A nanobody and its variants against a Micrococcales acylphosphatase

The starting design was a 121-residue nanobody that lay across two helices and a strand of an acylphosphatase from Micrococcales. All structures and effects described here came from computed predictions of the interface, and none was measured. Numbering is sequential along each chain and follows no antibody scheme.

Target: MIRQRVIVHGRVQAVGFRYSALLEAKRLGVAGWIRNRSDGAVEAEIEGDESSVDAMLGWLDDGPPGADVTSISTTDLEPTGERGFRVTG

Starting design: EVQLLESGGGLVQPGGSLRLSCAASGFIFGYFSMSWVRQAPGKGPEWVSGISNGGDKIYYADSVKGRFTISRDNSKNTLYLQMNSLRAEDTAVYYCARERKYSIPGGKDYRGQGTLVTVSS

Backbone model:
Amino acid sequence: MIRQRVIVHGRVQAVGFRYSALLEAKRLGVAGWIRNRSDGAVEAEIEGDESSVDAMLGWLDDGPPGADVTSISTTDLEPTGERGFRVTG
Amino acid sequence: EVQLLESGGGLVQPGGSLRLSCAASGFIFGYFSMSWVRQAPGKGPEWVSGISNGGDKIYYADSVKGRFTISRDNSKNTLYLQMNSLRAEDTAVYYCARERKYSIPGGKDYRGQGTLVTVSS
């Protein structure tokens, strides 16, 4: 189990990014949360096994149709045992 | 473990065509952007083409635009490069690569062992 904080920059708000991420996290069995930031970025924490987190990061790198991801930053976190994935803002 | 296996290289005359394939395993292929990178003898690597995870965003280096076509089949975990109107300067080892926009702590960048394309009379 691994956990990462992820900041996604680009044209990533108002394009269905968080809803699409929720669907993909459910498909992958990834726990955590996602929110819009006031600076226009999208922020998430994602937790799961290495292969599921790897796939989720691969998806976040492109985003849904209509998104234009220009950069991503990640930070390792300690896993918390969180279950489920939610949109928090 | 992530594995990428390129095939389809060979010897071809100028003006000819080849189709490269890359078989992917060990990861969920449809979640990743993919690219082709080539390395000519004695030169550094050169990015050739990229394709988004769903295939809706496609990019080419200027040197290959109009001659090469990247595609993918996510149901077969396979990336393709159709190369037409080949030139001597296209001679290189061609690698398929799993792309990322930046380095991730603990993450890995992957490419295969390559397939040789030789364009010669």
């Amino acid at each position: 189990m691994i956990r990462q904080r992820v900041i996604v920059h680009g044209r990533v708000q108002a394009v269905g990014f968080r809803y699409s991420a929720l669907l993909e996290a459910k498909r992958l069995g990834v726990a955590g949360w996602i929110r819009n930031r006031s600076d226009g970025a999208v922020e998430a924490e994602i937790e799961g096994d290495e292969s599921s987190v790897d796939a989720m990061l691969g998806w976040l790198d492109d985003g849904p149709p209509g998104a234009d991801v220009t950069s991503i930053s990640t930070t390792d976190l300690e896993p918390t045992g969180e279950r489920g994935f939610r949109v928090t803002g | 473990e992530v594995q990428l296996l390129e095939s389809g290289g060979g010897l071809v005359q100028p003006g000819g065509s080849l189709r490269l394939s890359c078989a992917a395993s060990g990861f969920i292929f449809g979640y990743f952007s993919m690219s082709w990178v080539r390395q000519a003898p004695g030169k550094g690597p050169e990015w050739v083409s990229g394709i988004s995870n769903g295939g809706d965003k496609i990019y080419y280096a200027d040197s290959v635009k109009g001659r090469f076509t990247i595609s993918r089949d996510n149901s077969k975990n396979t990336l393709y490069l159709q190369m037409n109107s080949l030139r001597a300067e296209d001679t290189a080892v061609y690698y398929c690569a799993r792309e990322r926009k930046y380095s991730i702590p603990g993450g890995k960048d992957y490419r295969g062992q390559g397939t040789l394309v030789t364009v010669s009379s």

In the binder's first recognition loop, CDR1, Y31 sat between the target's helices, with F32 beside it. Binder S33 and N53 of CDR2 hydrogen-bonded to target D62. From CDR3, R98 and R100 formed salt bridges with target D54, K101 engaged target D61, and Y102 and I104 rested on the strand.

Trial 1 combined S52V and I104P, and there was reason to expect much weaker binding. Binder S52 had grazed target D62, while I104 had leaned on target T74. Valine removes a hydroxyl and proline restricts the backbone, but the variant could not be placed reliably, so the cause remained open.

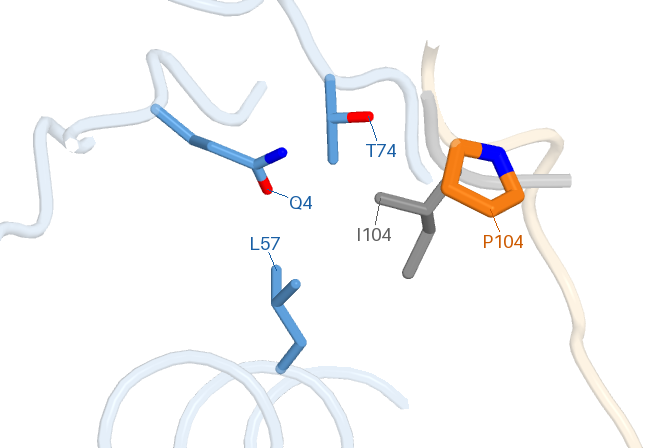
I104P near target Q4, L57 and T74, with the old side chain gray, the new one orange and target residues blue. Only one of the repeated predictions is pictured each time, with dashes for its possible hydrogen bonds; the text counts only contacts that most of the models share.

In trial 2, predicted binding by the K101Q variant fell far behind that of the starting design. The lysine had lain against target D61 and hydrogen-bonded to it through both backbone and side chain. No dependable pose emerged, but glutamine, shorter and neutral, probably suited this acidic patch poorly.

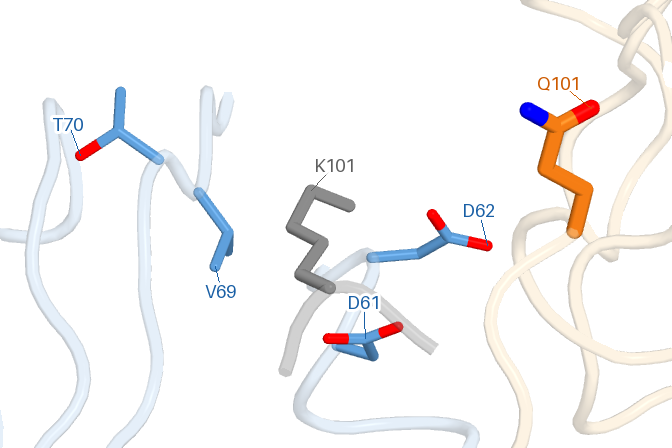
K101Q, overlaid on the earlier pose, near target D61, D62 and V69.

Given Y31L in trial 3, the model expected greatly diminished binding. The tyrosine had nestled among target L28, A55 and W59 and hydrogen-bonded to target E24. Leucine's placement was uncertain, but it offers neither the ring nor the hydroxyl, a likely reason for the loss.

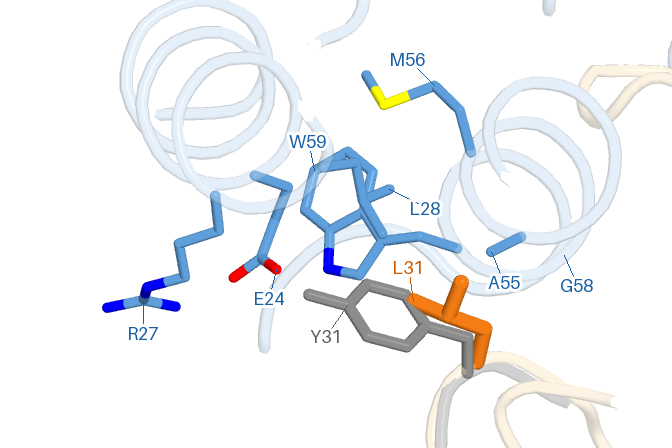
Y31L, overlaid on the earlier pose, among target E24, L28, A55 and W59.

Incorporating I28K and P105Q in trial 4 was predicted to reduce affinity. Binder I28 had brushed target L28 and A55, and P105 had brushed target D76. A charge beside the nonpolar pair may have been unwelcome, though such light contacts and an unresolved pose explained little.

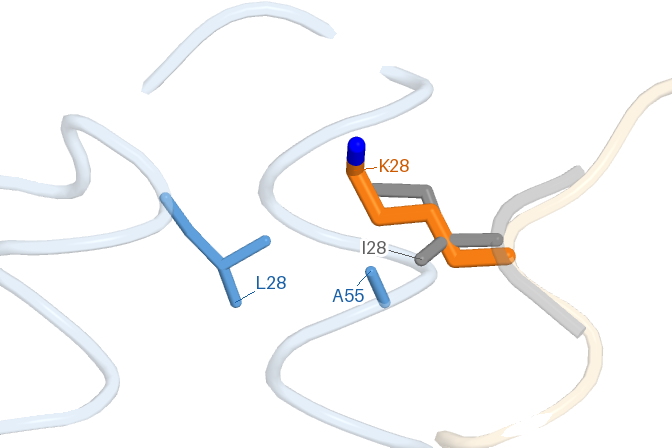
I28K beside target L28 and A55.

With Y31M and S33R in trial 5, the complex was expected to be less stable. Methionine could not reproduce the tyrosine's hydrogen bond to target E24, and arginine replaced a small serine bonded to target D62. The new geometry was uncertain and the two effects inseparable. The starting design remained the best design so far.

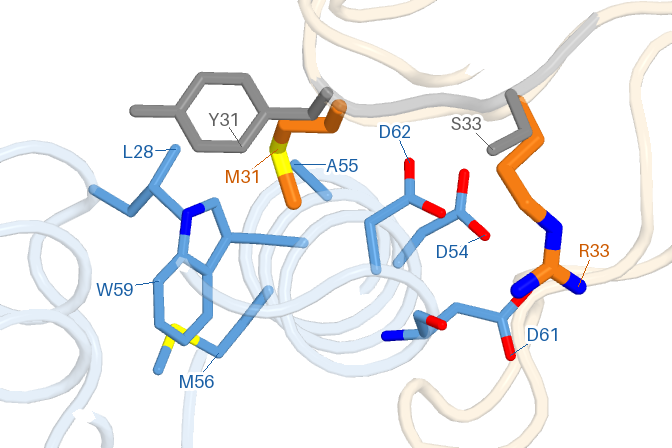
Y31M and S33R, overlaid on the earlier pose, near target L28, W59, D61 and D62.

In trial 6, the variant with G54N, I104G and P105R performed better against the target in the model, and all three substitutions were carried forward. None of the new residues made a steady contact. Binder I104's contact with target T74 disappeared, as did R100's salt bridge to target D54, while K101 gained a backbone-to-backbone hydrogen bond with target I72. CDR3 may have settled differently along the strand, but no single substitution could be credited.

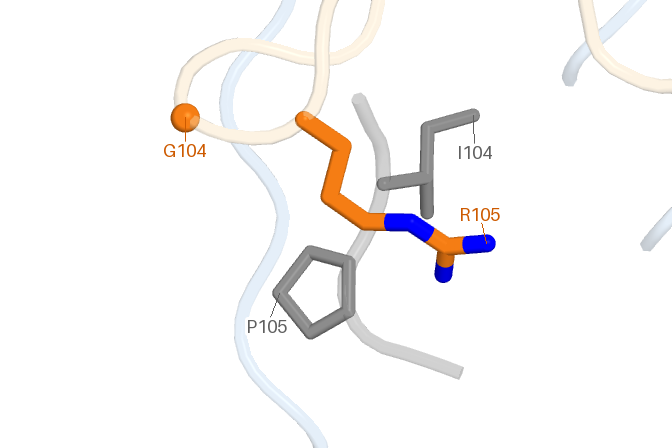
P105R and I104G, with the old binder overlaid on the new pose and no target residue close enough to draw.

Trial 7 paired Y31L with N53K, giving reason to expect far weaker binding than for the best design so far. Binder N53 had rested against target D62 and hydrogen-bonded to it. The variant found no clear placement, and since Y31L had already been costly alone, the lysine's share was unknown.

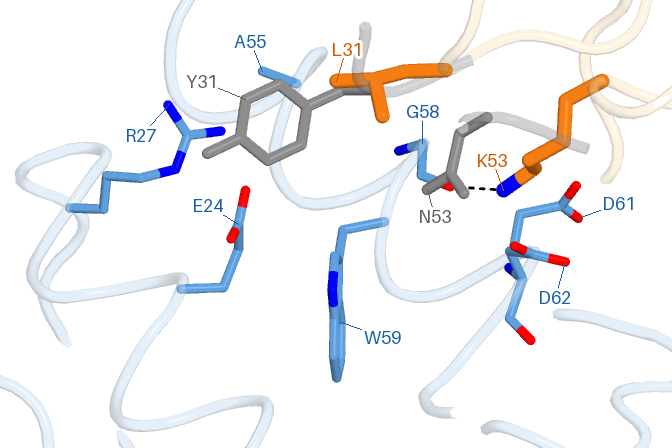
Y31L and N53K near target E24, W59, D61 and D62.

In trial 8, computed binding by the F32H variant surpassed that of the best design so far, and the substitution was kept. Phenylalanine had lain over target D54, A55 and G58. Histidine stayed against D54 and G58 and added a hydrogen bond to D54, while binder R100 regained its salt bridge to that aspartate and bonded to its backbone. A smaller, polar ring apparently made a better neighbor for the carboxylate.

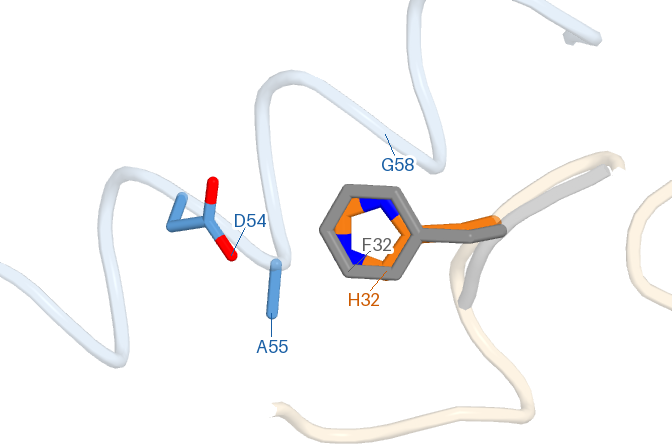
F32H beside target D54, A55 and G58.

Given R100S and G104I in trial 9, the model expected sharply diminished binding. Binder R100 had held target D54 and lain against target L57, whereas G104 had only skimmed target T74. Serine lacks arginine's charge and reach, and isoleucine may have constrained the loop, but no reliable structure distinguished these explanations.

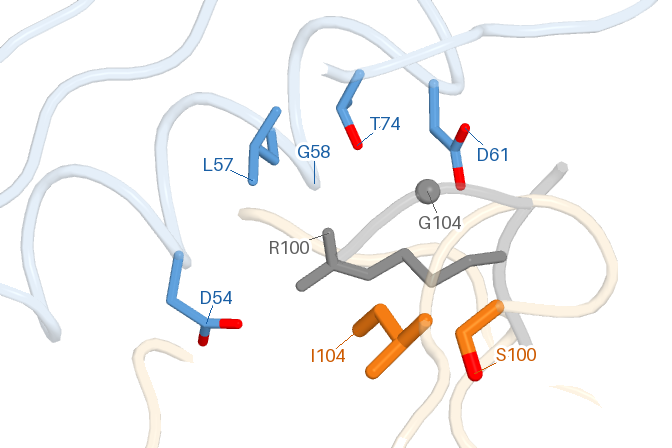
R100S and G104I, overlaid on the earlier pose, near target D54, L57 and T74.

Incorporating H32F, G104S and R105D in trial 10 was predicted to reduce affinity greatly. The restored phenylalanine made no hydrogen bond to target D54, and binder R100 lost its bond to that residue's backbone. Neither S104 nor D105 held the target steadily, and target T74 lost both its hydrogen bond from the binder's backbone at 105 and its contact with binder Y102. Added negative charge may also have been unfavorable near so acidic a surface.

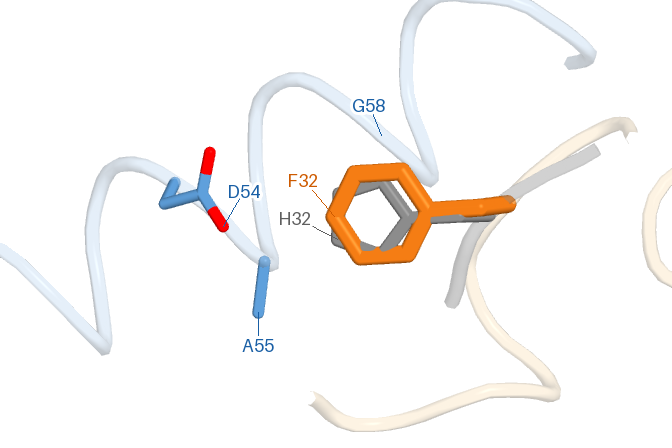
H32F beside target D54, A55 and G58.

With R100G and K101R in trial 11, the complex was expected to be far less stable. The original pair had linked target D54 and D61 on the helix to I72 on the strand. The variant's pose was unresolved. Glycine's inability to form the salt bridge could account for the loss, so arginine at 101 could not be judged separately.

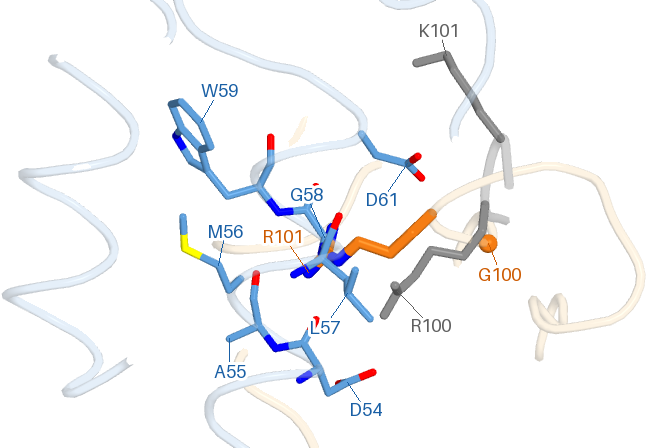
K101R and R100G, overlaid on the earlier pose, near target D54, L57 and D61.

Trial 12 introduced Y31W, and there was reason to expect much weaker binding. Although no trustworthy pose resulted, aromatic character alone seemed insufficient. The bulkier indole probably could not fit among target L28, A55 and W59 while reaching target E24 as the tyrosine hydroxyl had.

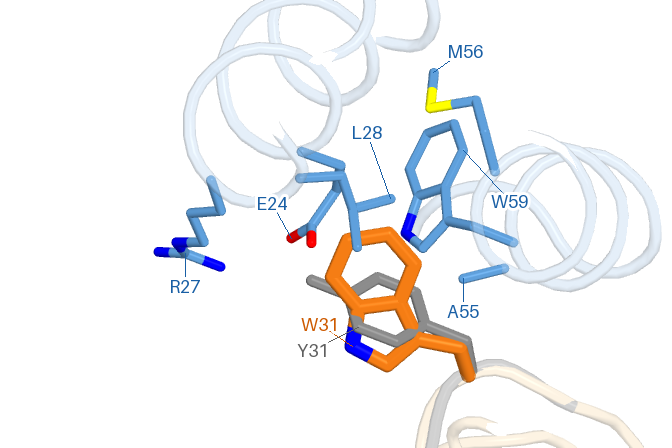
Y31W, overlaid on the earlier pose, among target E24, L28, A55 and W59.

In trial 13, modelled binding by the variant with Y31F and N53M trailed the best design so far by a wide margin. Phenylalanine lacked the hydroxyl that had bonded to target E24, and methionine replaced a polar neighbor of target D62 with a nonpolar one. Either could have mattered, and the new contacts could not be assigned.

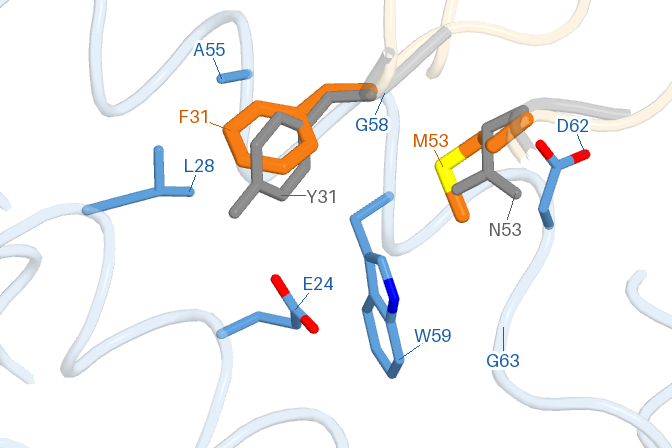
Y31F and N53M, overlaid on the earlier pose, near target E24, W59 and D62.

Given K57M, Y102R and R105S in trial 14, the model expected severely diminished binding. Binder K57 had hydrogen-bonded to the backbone of target D62 and A67, Y102 had covered target L57, I72 and T74, and R105's backbone had bonded to T74. With no settled pose, the loss of the lysine's amino group and the charge introduced at a largely nonpolar patch were only plausible causes.

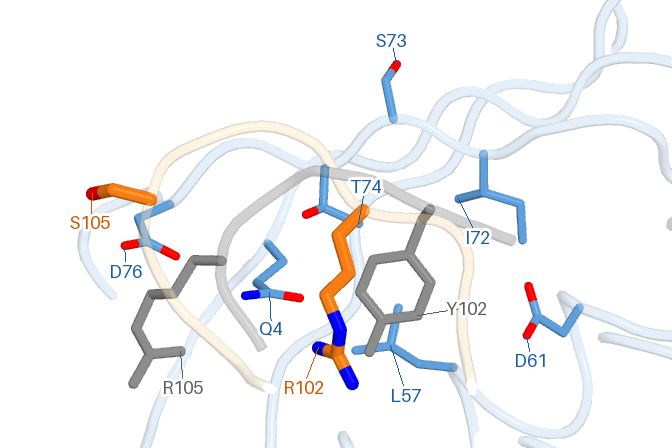
Y102R and R105S, overlaid on the earlier pose, near target L57, I72, T74 and D76.

Incorporating Y31W and K57L in trial 15 was predicted to reduce affinity steeply. Leucine could not donate the lysine's hydrogen bonds to target D62 and A67. However, the complex was poorly defined, and tryptophan alone had already produced a large loss.

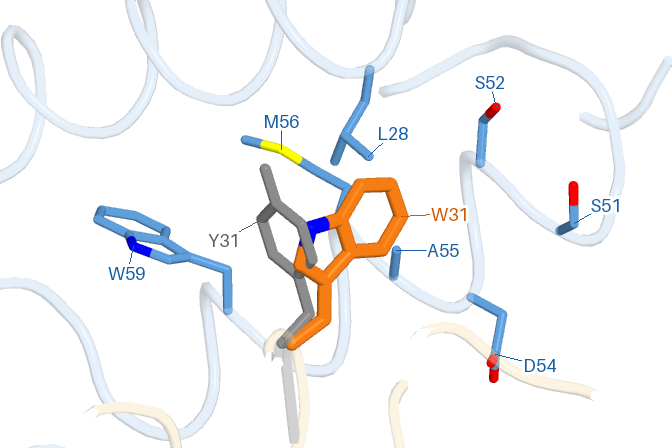
Y31W, overlaid on the earlier pose, near target L28, D54, A55 and W59.

With S33N in trial 16, the complex was expected to be much less stable. The serine by now made only slight contact with target D62, and asparagine formed a hydrogen bond there. Yet close packing was lost between binder Y31 and target E24, binder H32 and target G58, and binder N53 and target D62. The local bond seemed to come at the expense of the surrounding fit.

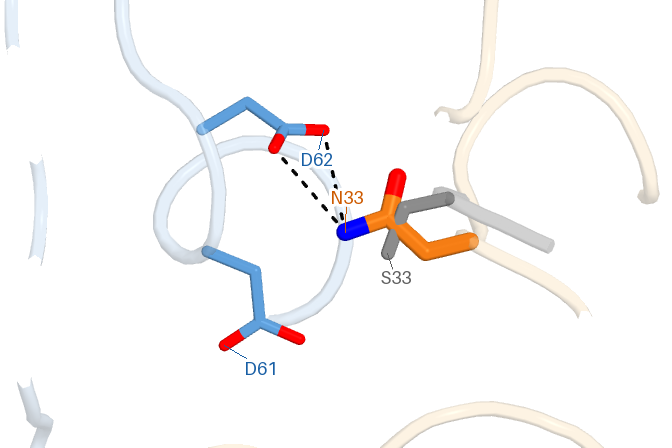
S33N beside target D61 and D62.

In trial 17, the variant with S33R and R105P was predicted to perform better against the target than the design from trial 8, and replaced it. Binder R33 formed salt bridges with target D61 and D62. P105 kept the backbone hydrogen bond to target T74 and settled against T74 and D76, while binder S103 gained a backbone pairing with T74. These gains apparently outweighed the loss of hydrogen bonds from binder H32 to target D54 and from binder K101 to the backbone of target D61. Neither substitution was isolated, though the result suggested that Y31M had been the liability in trial 5.

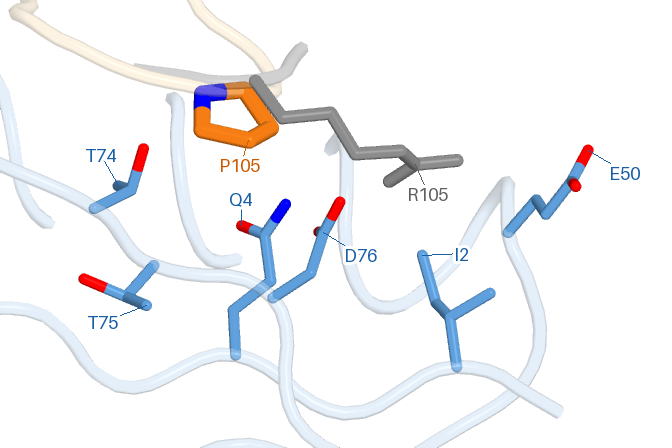
R105P near target T74, T75 and D76.

Trial 18 combined Y102H and P105R, and there was reason to expect binding neither stronger nor weaker, so they were not kept. Tyrosine had spread over target L57, D61, I72 and T74, whereas histidine only grazed the last two. Binder R105 formed a salt bridge with target D76, and at target D61, binder K101 regained its hydrogen bond as R33 lost its salt bridge. Gains and losses appeared to cancel.

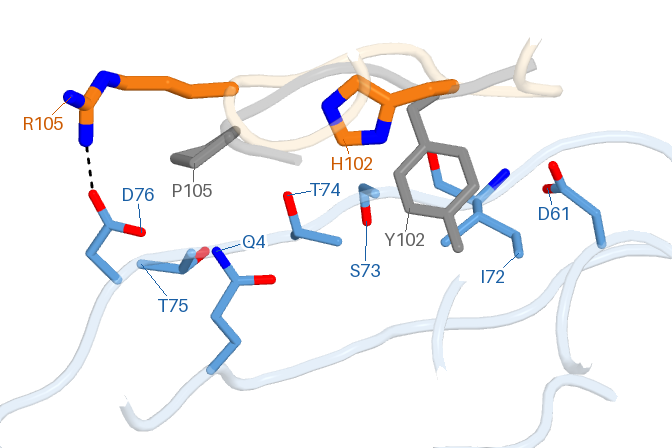
P105R and Y102H near target D61, I72, T74 and D76.

The best design overall was that of trial 17. It differed from the start by F32H, S33R, G54N and I104G, had a confidently modelled interface, and was predicted to bind far better.

Final design: EVQLLESGGGLVQPGGSLRLSCAASGFIFGYHRMSWVRQAPGKGPEWVSGISNNGDKIYYADSVKGRFTISRDNSKNTLYLQMNSLRAEDTAVYYCARERKYSGPGGKDYRGQGTLVTVSS

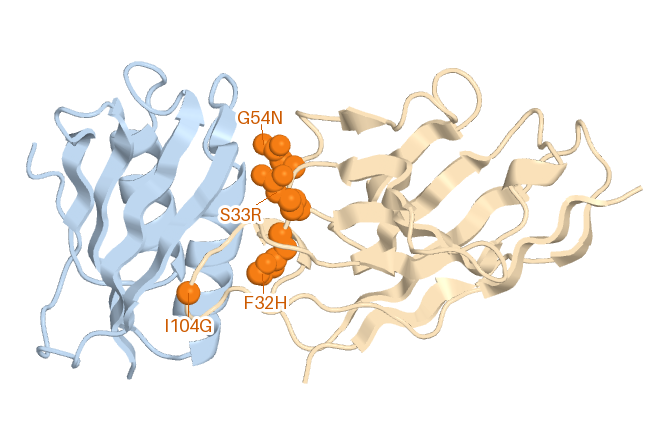
The whole final complex, with the target pale blue, the binder pale orange and the side chains that differ from the start as orange spheres.

The predictions favored tyrosine at binder position 31, with its ring among target L28, A55 and W59 and its hydroxyl at E24. Along the acidic helix they favored positive side chains, with binder R98 and R100 at target D54 and R33 spanning target D61 and D62, accompanied by histidine at 32 and lysine at 101. Binder N53 and K57 supplied hydrogen bonds around target D62, though neither was varied alone. At the strand, the favored arrangement paired the CDR3 backbone with target I72 and T74, with a ring at binder position 102, glycine at 104, and proline or arginine at 105.

The substitutions most clearly disfavored were leucine or tryptophan at binder position 31, glutamine at 101 and asparagine at 33, and every variant lacking R100 also fared badly. Overall, the predictions favored meeting this target's carboxylates with long basic side chains while preserving the close fit around the binder's Y31.